# Mutating an antibody Fv against a DUF1540 domain-containing protein

The binder covered a surface of loops on a DUF1540 domain-containing protein from Actinomycetes. Its heavy chain (HC) lay mostly over charged and aliphatic residues from the first part of the sequence, and its light chain (LC) over a stretch near the C-terminus.

Target sequence: MADMPRILDCSVTSCSYNKDKNCGAAAITVGYSTSCTTFIPLTVKGGLERAKPFVGACQKADCVHNSALECTAAAISVGAGTADCLSFEAR

Starting Fv: VH: QVQLLQSGAELVRPGASVTLSCKASGYTFTKSKIHWVKQTPVRGLDWIGAFNPKTDITASNQKVKGRAILTADKSSSTAYMELRSLTSEDSAVYYCTRLKDDDDPAVWGTGTTVTVSS VL: DVLMTQTPLSLPVSLGGQASISCRSSQSLQDSSGNNYLEWYLQKPGQSPKLLIYKASNRDSGVPDRFSGSGSGTDFTLKISRVETEDLGVYYCFQVLQFPYTFGGGTKLEIK

Backbone model:
Amino acid sequence: MADMPRILDCSVTSCSYNKDKNCGAAAITVGYSTSCTTFIPLTVKGGLERAKPFVGACQKADCVHNSALECTAAAISVGAGTADCLSFEAR
Amino acid sequence: QVQLLQSGAELVRPGASVTLSCKASGYTFTKSKIHWVKQTPVRGLDWIGAFNPKTDITASNQKVKGRAILTADKSSSTAYMELRSLTSEDSAVYYCTRLKDDDDPAVWGTGTTVTVSS
Amino acid sequence: DVLMTQTPLSLPVSLGGQASISCRSSQSLQDSSGNNYLEWYLQKPGQSPKLLIYKASNRDSGVPDRFSGSGSGTDFTLKISRVETEDLGVYYCFQVLQFPYTFGGGTKLEIK
């Protein structure tokens, strides 16, 4: 069944959607470079008060979890640096 | 001082369920995830899963999918793990832990011994 | 799943001697910024695991400087200089990069 993968945590505290290492966006996209492209480092915080974000799309086609540009992982974490999808695993 | 206090030893029969508790103190419960780890002499340490008390999101080891249910009571700062359909292979010491974070030191619970015997 | 292979399984050492423990992962534990998501733990008899090293090489608060972690990517080493009786127990490496998080099989440090 297509339960969308959730984001357990995000350590990229500079992101405007980040609140206490949780993501406040409704959904994220993982890009070609294996990073969260929803990342945005504005000087103000945004997002939903009670978000349960999921991975809505994944452009990293060579990840074992990528099926039809969607993620099949149970959950992911987003790491520091360039907002990395830490669940990436090359085919 | 940050502490994770775990419930006492459990003796249970095969096929039954058990719920283990992990009471957190000394920090804001919703700011950190709680992880659960199983230990046996033969296999050593095995990660079971994590629960985010802010979002109720879980991540679980596929080995225990469907049998391990992770929850919490935010009002009492207590995390719970329910193990269902127990077998002798579930006999182990179970720890709850707050893993190391940039901002927070690692903290391990005292462990709960579960013995499954007929 | 990331397989963690730890060697040796048992490591006898003389008091005051040096111990070296190897941990190898089946895939890189490094993110794009160069962080290595590898931790080292010690579990003394009858106790909960205690963190020694995080991010491959950083000593946790209160850990003596005779413990050092090194390595990157897939190969990691914990070294213990001047081994003392309080260092006895089982050492585990632990990857915290991706779910499921996984431990190495453990290394029992013993005095000869």
């Amino acid at each position: 069944m297509a339960d969308m993968p959730r984001i357990l945590d995000c350590s990229v505290t500079s992101c405007s959607y980040n609140k206490d290492k949780n993501c406040g966006a409704a959904a994220i996209t993982v890009g070609y470079s294996t990073s969260c492209t929803t990342f945005i480092p504005l000087t103000v915080k945004g997002g939903l008060e009670r978000a349960k974000p999921f991975v809505g799309a994944c452009q990293k086609a060579d990840c074992v979890h990528n099926s039809a540009l969607e993620c099949t992982a149970a959950a992911i974490s987003v790491g520091a640096g360039t907002a990395d999808c830490l669940s990436f695993e090359a085919r | 001082q940050v502490q994770l206090l775990q419930s006492g030893a459990e003796l249970v029969r095969p096929g039954a369920s058990v719920t283990l508790s992990c009471k957190a103190s000394g920090y804001t419960f919703t700011k950190s995830k709680i992880h659960w780890v199983k230990q046996t002499p033969v296999r050593g340490l095995d990660w079971i899963g994590a629960f985010n008390p802010k979002t109720d999101i879980t991540a679980s080891n596929q080995k225990v999918k469907g049998r391990a249910i992770l929850t919490a009571d935010k009002s009492s700062s207590t995390a719970y793990m329910e193990l269902r359909s127990l077998t002798s292979e579930d006999s182990a010491v179970y720890y709850c832990t707050r893993l190391k974070d940039d901002d927070d030191p690692a903290v391990w619970g005292t462990g709960t011994t579960v013995t499954v015997s007929s | 799943d990331v397989l963690m292979t730890q060697t040796p399984l048992s490591l006898p050492v003389s008091l005051g001697g040096q111990a070296s423990i190897s941990c190898r992962s089946s895939q890189s534990l490094q993110d794009s910024s160069g962080n290595n998501y590898l931790e080292w733990y010690l579990q003394k008899p009858g106790q909960s695991p205690k963190l020694l090293i995080y991010k491959a090489s950083n000593r946790d608060s209160g850990v003596p400087d005779r413990f050092s972690g090194s390595g990157s990517g897939t190969d990691f080493t914990l070294k213990i200089s001047r081994v003392e009786t309080e260092d006895l127990g089982v050492y585990y490496c632990f990857q915290v990069l991706q779910f499921p998080y996984t431990f190495g099989g453990g290394t029992k440090l013993e005095i000869k």

All structures, and all verdicts on whether binding rose, fell or held, were computed rather than measured. Numbering runs sequentially along each chain instead of following an antibody scheme. Binder residues are marked HC or LC, and unmarked residues belong to the target.

## Step 1: LC serine 33 to alanine

LC Ser33, in CDR-L1, only grazed Ala80, Gly81 and Thr82. The alanine version was predicted to bind better and became the best design so far. It brushed Gly81 alone, so the contacts did not explain the gain, though the hydroxyl had no evident partner to lose.

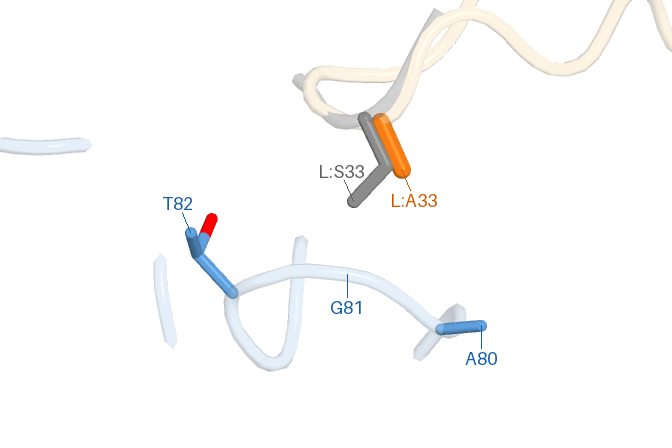
LC serine 33 to alanine beside Ala80, Gly81 and Thr82, with the old side chain gray, the new one orange and target residues blue. Throughout, dashed lines are the polar contacts of just the one model drawn; a bond that most other predictions lack is treated as absent in the text.

## Step 2: HC isoleucine 57 to tryptophan

In CDR-H2, HC Ile57 rested against Arg6, Ile7, Leu8 and Lys52. With tryptophan there, predicted binding was far worse. No reliable complex emerged, perhaps because the indole was too bulky for this enclosed spot.

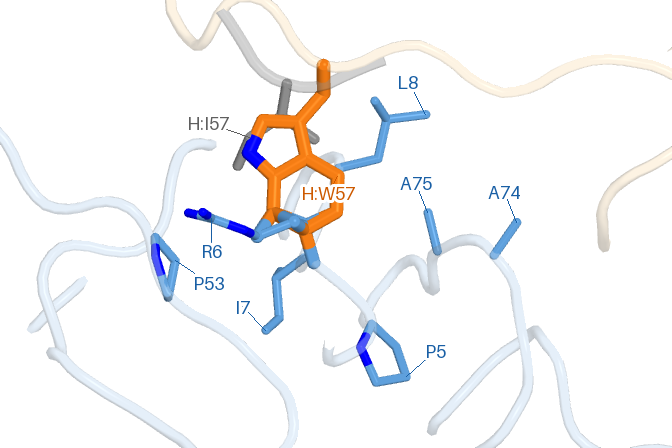
HC isoleucine 57 to tryptophan, with Arg6, Ile7, Leu8 and Pro53.

## Step 3: LC aspartate 31 to asparagine

LC Asp31 in CDR-L1 sat near Asp84, a like charge. Swapping it for the neutral amide gave a design predicted to bind far worse.

LC Asn31 hydrogen-bonded to the Ala80 backbone, but LC Tyr37, LC Leu97 and LC Gln98 all lost their hold on Leu86. In this setting, the rearrangement apparently cost more than removing the repulsion gained.

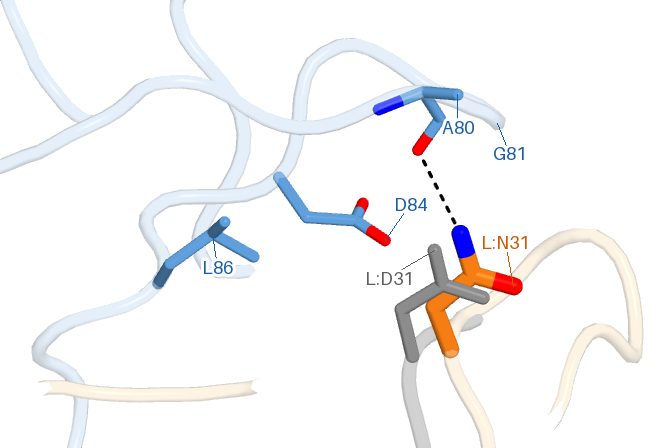
LC aspartate 31 to asparagine, with Ala80, Asp84 and Leu86.

## Step 4: HC lysine 33 to proline, isoleucine 57 to valine and threonine 58 to asparagine

HC Lys33 in CDR-H1 lay against Leu8 and formed a salt bridge with Asp9. HC Ile57 contacted Arg6 through Leu8 and Lys52, while HC Thr58 skimmed Leu8 and Ala75.

The triple mutant was predicted to bind far worse and could not be placed with confidence. Proline offers Asp9 no hydrogen-bond donor, but no single mutation could be blamed.

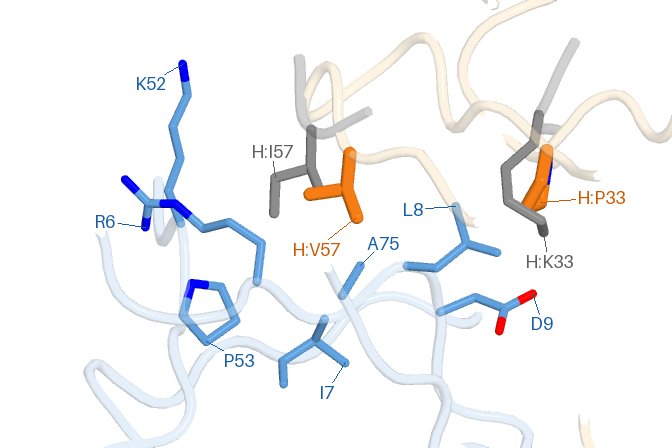
HC isoleucine 57 to valine and lysine 33 to proline, with Arg6, Ile7, Leu8 and Asp9.

## Step 5: HC threonine 55 to tyrosine

HC Thr55 in CDR-H2 made only glancing contact with Asn22, Ala51 and Lys52. Predicted binding was worse with tyrosine.

The ring settled against those residues and Pro53, and the tyrosine hydrogen-bonded to the Cys23 backbone. However, HC Lys33 traded its Asp9 salt bridge for a hydrogen bond to Asn22, and HC Ile57 left Ile7. The extra bulk seemed to displace more useful contacts.

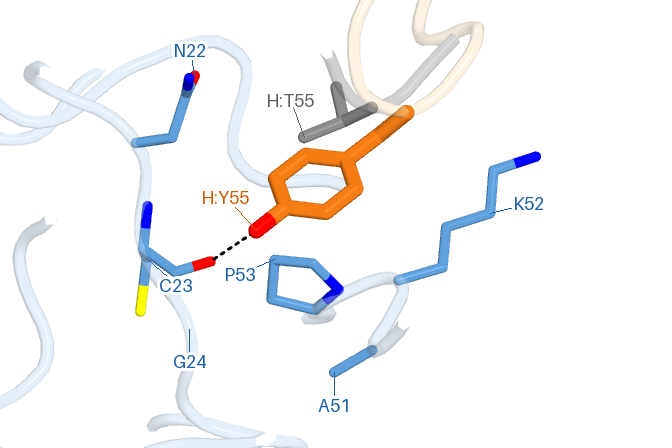
HC threonine 55 to tyrosine, with Asn22, Cys23, Ala51, Lys52 and Pro53.

## Step 6: HC aspartate 101 to isoleucine, LC serine 32 to arginine and LC asparagine 35 to lysine

HC Asp101 in CDR-H3 paired with Lys21. In CDR-L1, LC Ser32 hydrogen-bonded to Thr82 and Asp84, and LC Asn35 had no lasting contact.

This combination was predicted to bind far worse, with no dependable binding geometry. Removing a salt bridge and crowding the serine's site were both plausible causes.

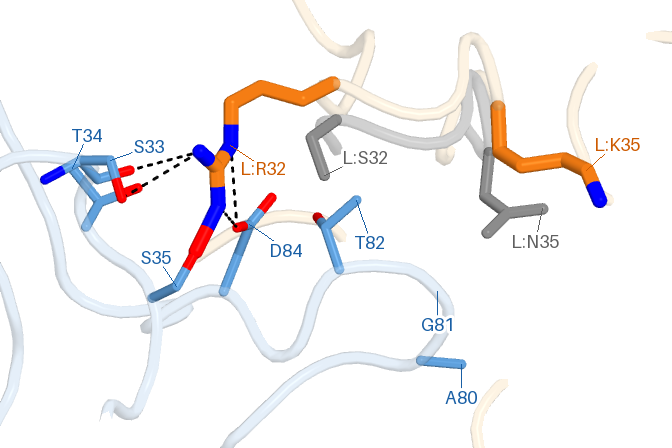
LC serine 32 to arginine and asparagine 35 to lysine, with Thr34, Thr82 and Asp84.

## Step 7: LC tyrosine 37 to arginine

The ring of LC Tyr37, in CDR-L1, leaned on Leu86. Arginine made predicted binding far worse. It found no stable partner, and LC Leu97 and LC Gln98 also let go of Leu86. A flexible, charged side chain was probably a poor cover for that leucine.

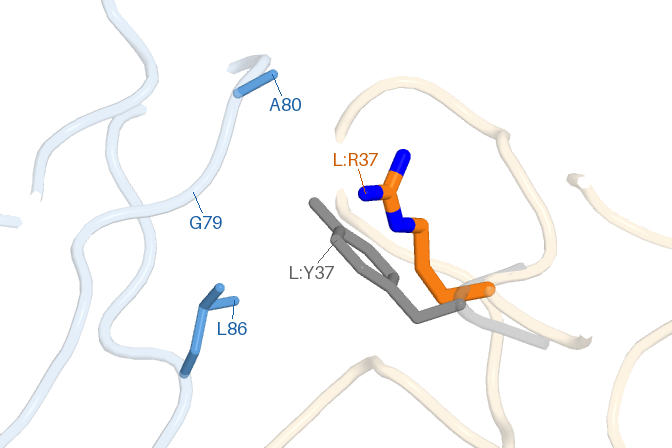
LC tyrosine 37 to arginine, with Gly79, Ala80 and Leu86.

## Step 8: HC lysine 33 to asparagine, HC threonine 58 to isoleucine and LC phenylalanine 99 to leucine

HC Lys33 engaged Leu8 and Asp9, and HC Thr58 grazed Leu8 and Ala75. LC Phe99 in CDR-L3 nestled against Leu8, Ala75 and Ile76. The mutant was predicted to bind far worse.

HC Asn33 still touched Leu8 and hydrogen-bonded to Asp9, while HC Ile58 brushed Ala75. LC Leu99 reached only Ile76, and LC Tyr37 and LC Gln98 lost contacts with Leu86. The missing ring was a reasonable suspect, though it was not tested alone.

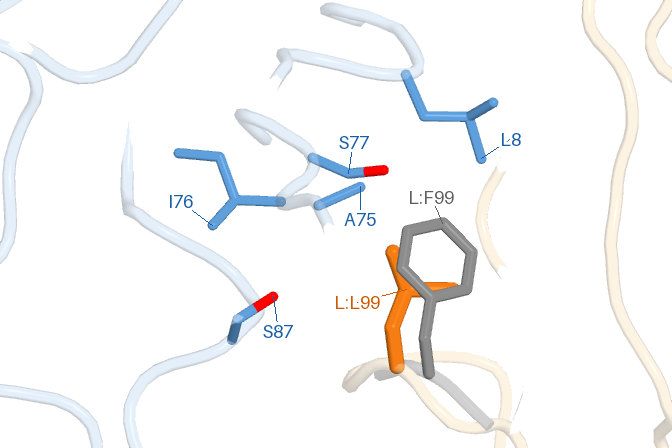
LC phenylalanine 99 to leucine, with Leu8, Ala75 and Ile76.

## Step 9: HC lysine 33 to valine, HC isoleucine 57 to valine and LC phenylalanine 99 to leucine

The original residues supplied the Asp9 salt bridge and much of the packing around Leu8. Again the design was predicted to bind far worse.

HC Val33 touched Leu8 and Asp9 without a polar bond, and HC Val57 fell short of Lys52. LC Leu99 gave up the ring's packing and made a backbone hydrogen bond with Leu86, from which LC Tyr37 and LC Gln98 withdrew. Both designs with this leucine thus shared a similar disturbance.

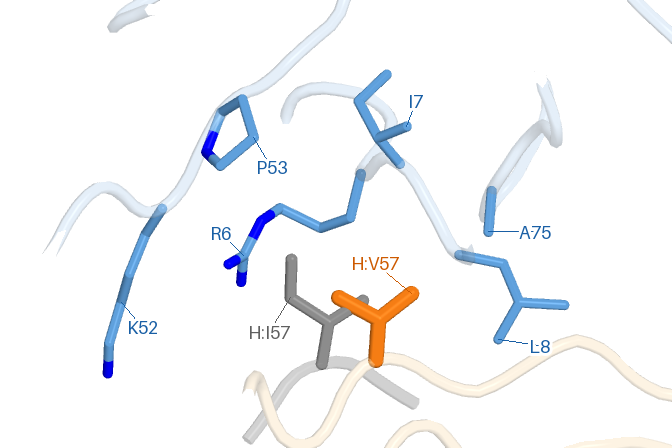
HC isoleucine 57 to valine, with Arg6, Ile7, Leu8 and Lys52.

## Step 10: HC lysine 33 to asparagine, threonine 55 to aspartate and isoleucine 57 to alanine

HC Lys33 paired with Asp9, HC Thr55 scarcely reached the target, and HC Ile57 lay against Arg6, Ile7, Leu8 and Lys52. Together the mutations were predicted to improve binding, making this the best design so far.

HC Asn33 hydrogen-bonded to Asp9 and the Leu8 backbone. HC Asp55 formed a salt bridge and a backbone hydrogen bond with Arg6 and lay against Lys52, which now paired with HC Asp56. HC Ala57 kept contact with Arg6. The smaller residue may have let the acidic loop approach these basic side chains, although credit belonged to the set.

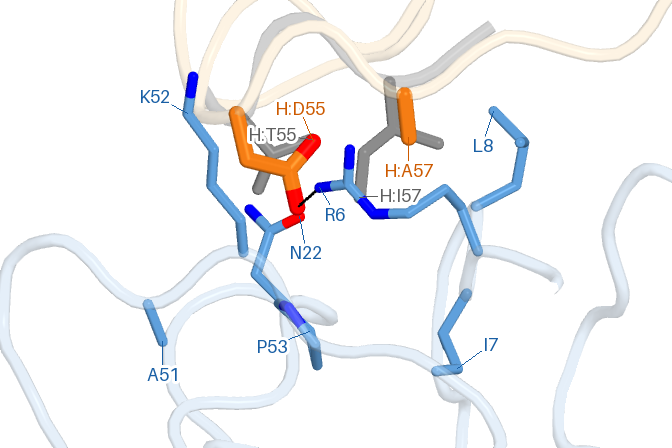
HC isoleucine 57 to alanine and threonine 55 to aspartate, with Arg6, Leu8 and Lys52.

## Step 11: HC threonine 58 to isoleucine, LC aspartate 31 to asparagine and LC glutamine 98 to lysine

HC Thr58 lightly touched Leu8, Ala74 and Ala75. LC Asp31 still faced Asp84, and LC Gln98 in CDR-L3 hydrogen-bonded to the backbone of Leu86 and Phe88. The result was predicted to bind better and took over as the best design so far.

LC Asn31 now hydrogen-bonded to Asp84 as well as the Ala80 backbone. LC Lys98 preserved the backbone bonds, and HC Ile58 merely brushed Ala75. Unlike in step 3, the Leu86 contacts survived, suggesting that the asparagine's value depended on the surrounding sequence.

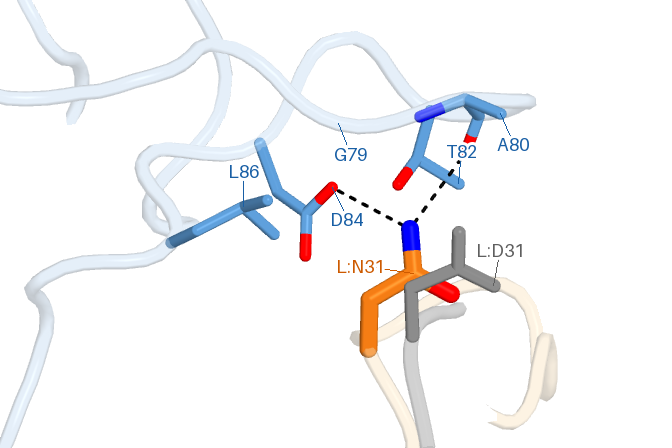
LC aspartate 31 to asparagine, with Ala80, Asp84 and Leu86.

## Step 12: HC aspartate 55 to threonine, LC asparagine 31 to aspartate and LC lysine 98 to glutamine

These reversions replaced residues that engaged Arg6 and Lys52, Ala80 and Asp84, and the Leu86 and Phe88 backbone, respectively. Predicted binding was worse.

HC Thr55 kept the backbone bond to Arg6 but not the salt bridge, and LC Asp31 lost the amide's hydrogen bonds. LC Gln98 bonded as the lysine had, so the other two reversions looked the likelier causes.

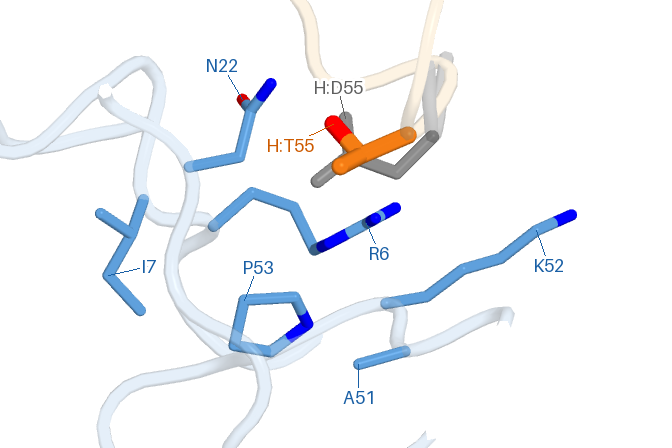
HC aspartate 55 to threonine, with Arg6, Asn22 and Lys52.

## Step 13: LC serine 32 to aspartate

LC Ser32 sat against Asp84 and hydrogen-bonded to both it and Thr82. The aspartate variant was predicted to bind far worse and yielded no convincing complex. It presumably replaced a small donor with a charge that repelled Asp84.

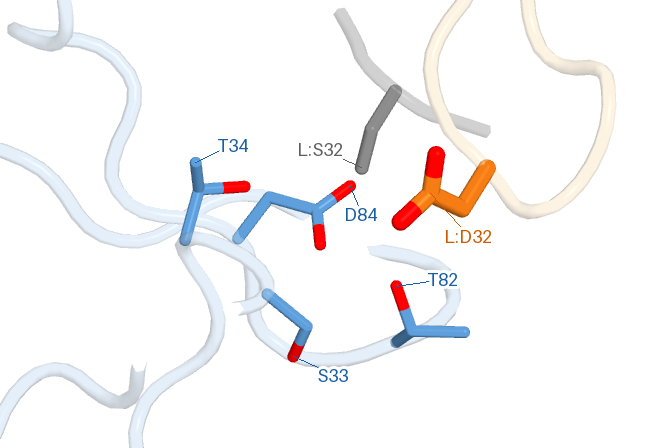
LC serine 32 to aspartate, with Thr34, Thr82 and Asp84.

## Step 14: LC phenylalanine 99 to tryptophan

LC Phe99 bridged Leu8, Ala75 and Ile76. Enlarging the ring left predicted binding far worse.

Tryptophan kept those contacts and added Ser77, but HC Asn33 lost its bond to the Leu8 backbone, HC Ala50 left Leu8, and LC Asn31 lost its bond to Asp84. Taken with the leucine variants, this suggested a site sized for phenylalanine.

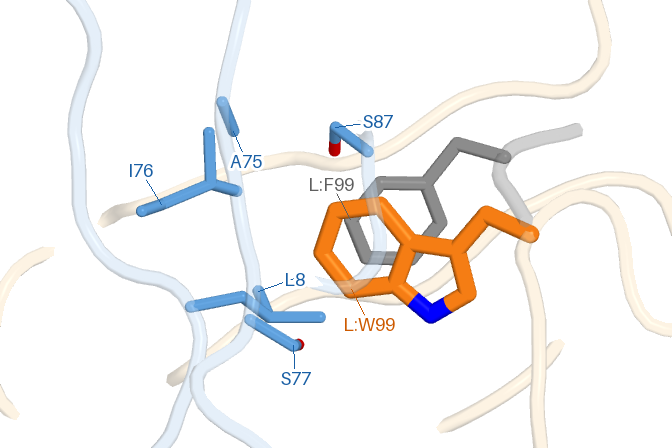
LC phenylalanine 99 to tryptophan, with Leu8, Ala75, Ile76 and Ser77.

## Step 15: HC aspartate 55 to threonine, HC alanine 57 to isoleucine and LC lysine 98 to glutamine

HC Asp55 paired with Arg6, HC Ala57 touched Arg6 and Leu8, and LC Lys98 held the Leu86 and Phe88 backbone. Restoring the starting residues was predicted to make binding far worse.

HC Thr55 made only a backbone bond to Lys52, and LC Gln98 held only Phe88. HC Ile57 regained Ile7, but HC Asn33 lost its bond to the Leu8 backbone. The steeper fall than in step 12 hinted that alanine suited this remodelled loop, though the designs also differed at LC position 31.

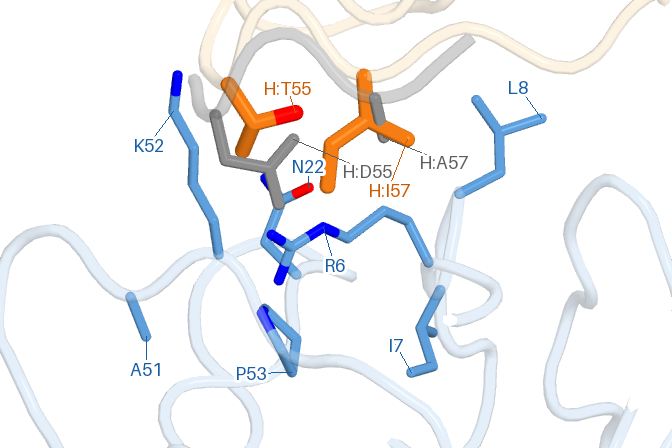
HC aspartate 55 to threonine and alanine 57 to isoleucine, with Arg6, Ile7, Leu8 and Lys52.

## What the predictions favored

The best design overall came from step 11 and carried the mutations of steps 1, 10 and 11. It was predicted to bind far better than the starting Fv, with a confidently modelled interface.

Final Fv: VH: QVQLLQSGAELVRPGASVTLSCKASGYTFTKSNIHWVKQTPVRGLDWIGAFNPKDDAIASNQKVKGRAILTADKSSSTAYMELRSLTSEDSAVYYCTRLKDDDDPAVWGTGTTVTVSS VL: DVLMTQTPLSLPVSLGGQASISCRSSQSLQNSAGNNYLEWYLQKPGQSPKLLIYKASNRDSGVPDRFSGSGSGTDFTLKISRVETEDLGVYYCFQVLKFPYTFGGGTKLEIK

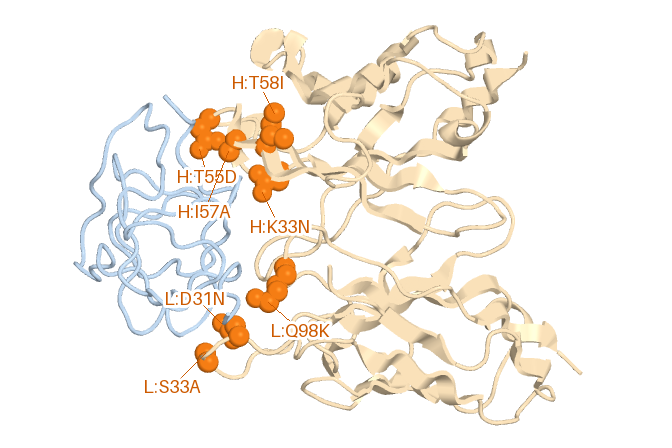
The whole final complex, with the target pale blue, the binder pale orange and side chains that differ from the start as orange spheres.

The predictions favored close-fitting cover for the two target leucines: LC Phe99, HC Ala50 and HC Ala57 around Leu8, and LC Tyr37 and LC Leu97 on Leu86. Basic residues were matched by aspartates, with HC Asp55 at Arg6, HC Asp56 at Lys52, and HC Asp101 and HC Asp103 at Lys21.

The acidic Asp9 and Asp84 were served by small neutral donors, HC Asn33 for the former and LC Asn31 and LC Ser32 for the latter, although both asparagines appeared in improved designs only alongside other mutations. LC Lys98 supplied a donor for the Leu86 and Phe88 backbone, and alanine was preferred to serine at LC position 33.

The predictions disfavored large aromatics at HC positions 55 and 57, resizing LC Phe99, and charge at LC positions 32 and 37. Added contacts did not pay when they came at the expense of the packing and hydrogen bonds around Leu8, Asp9 and Leu86.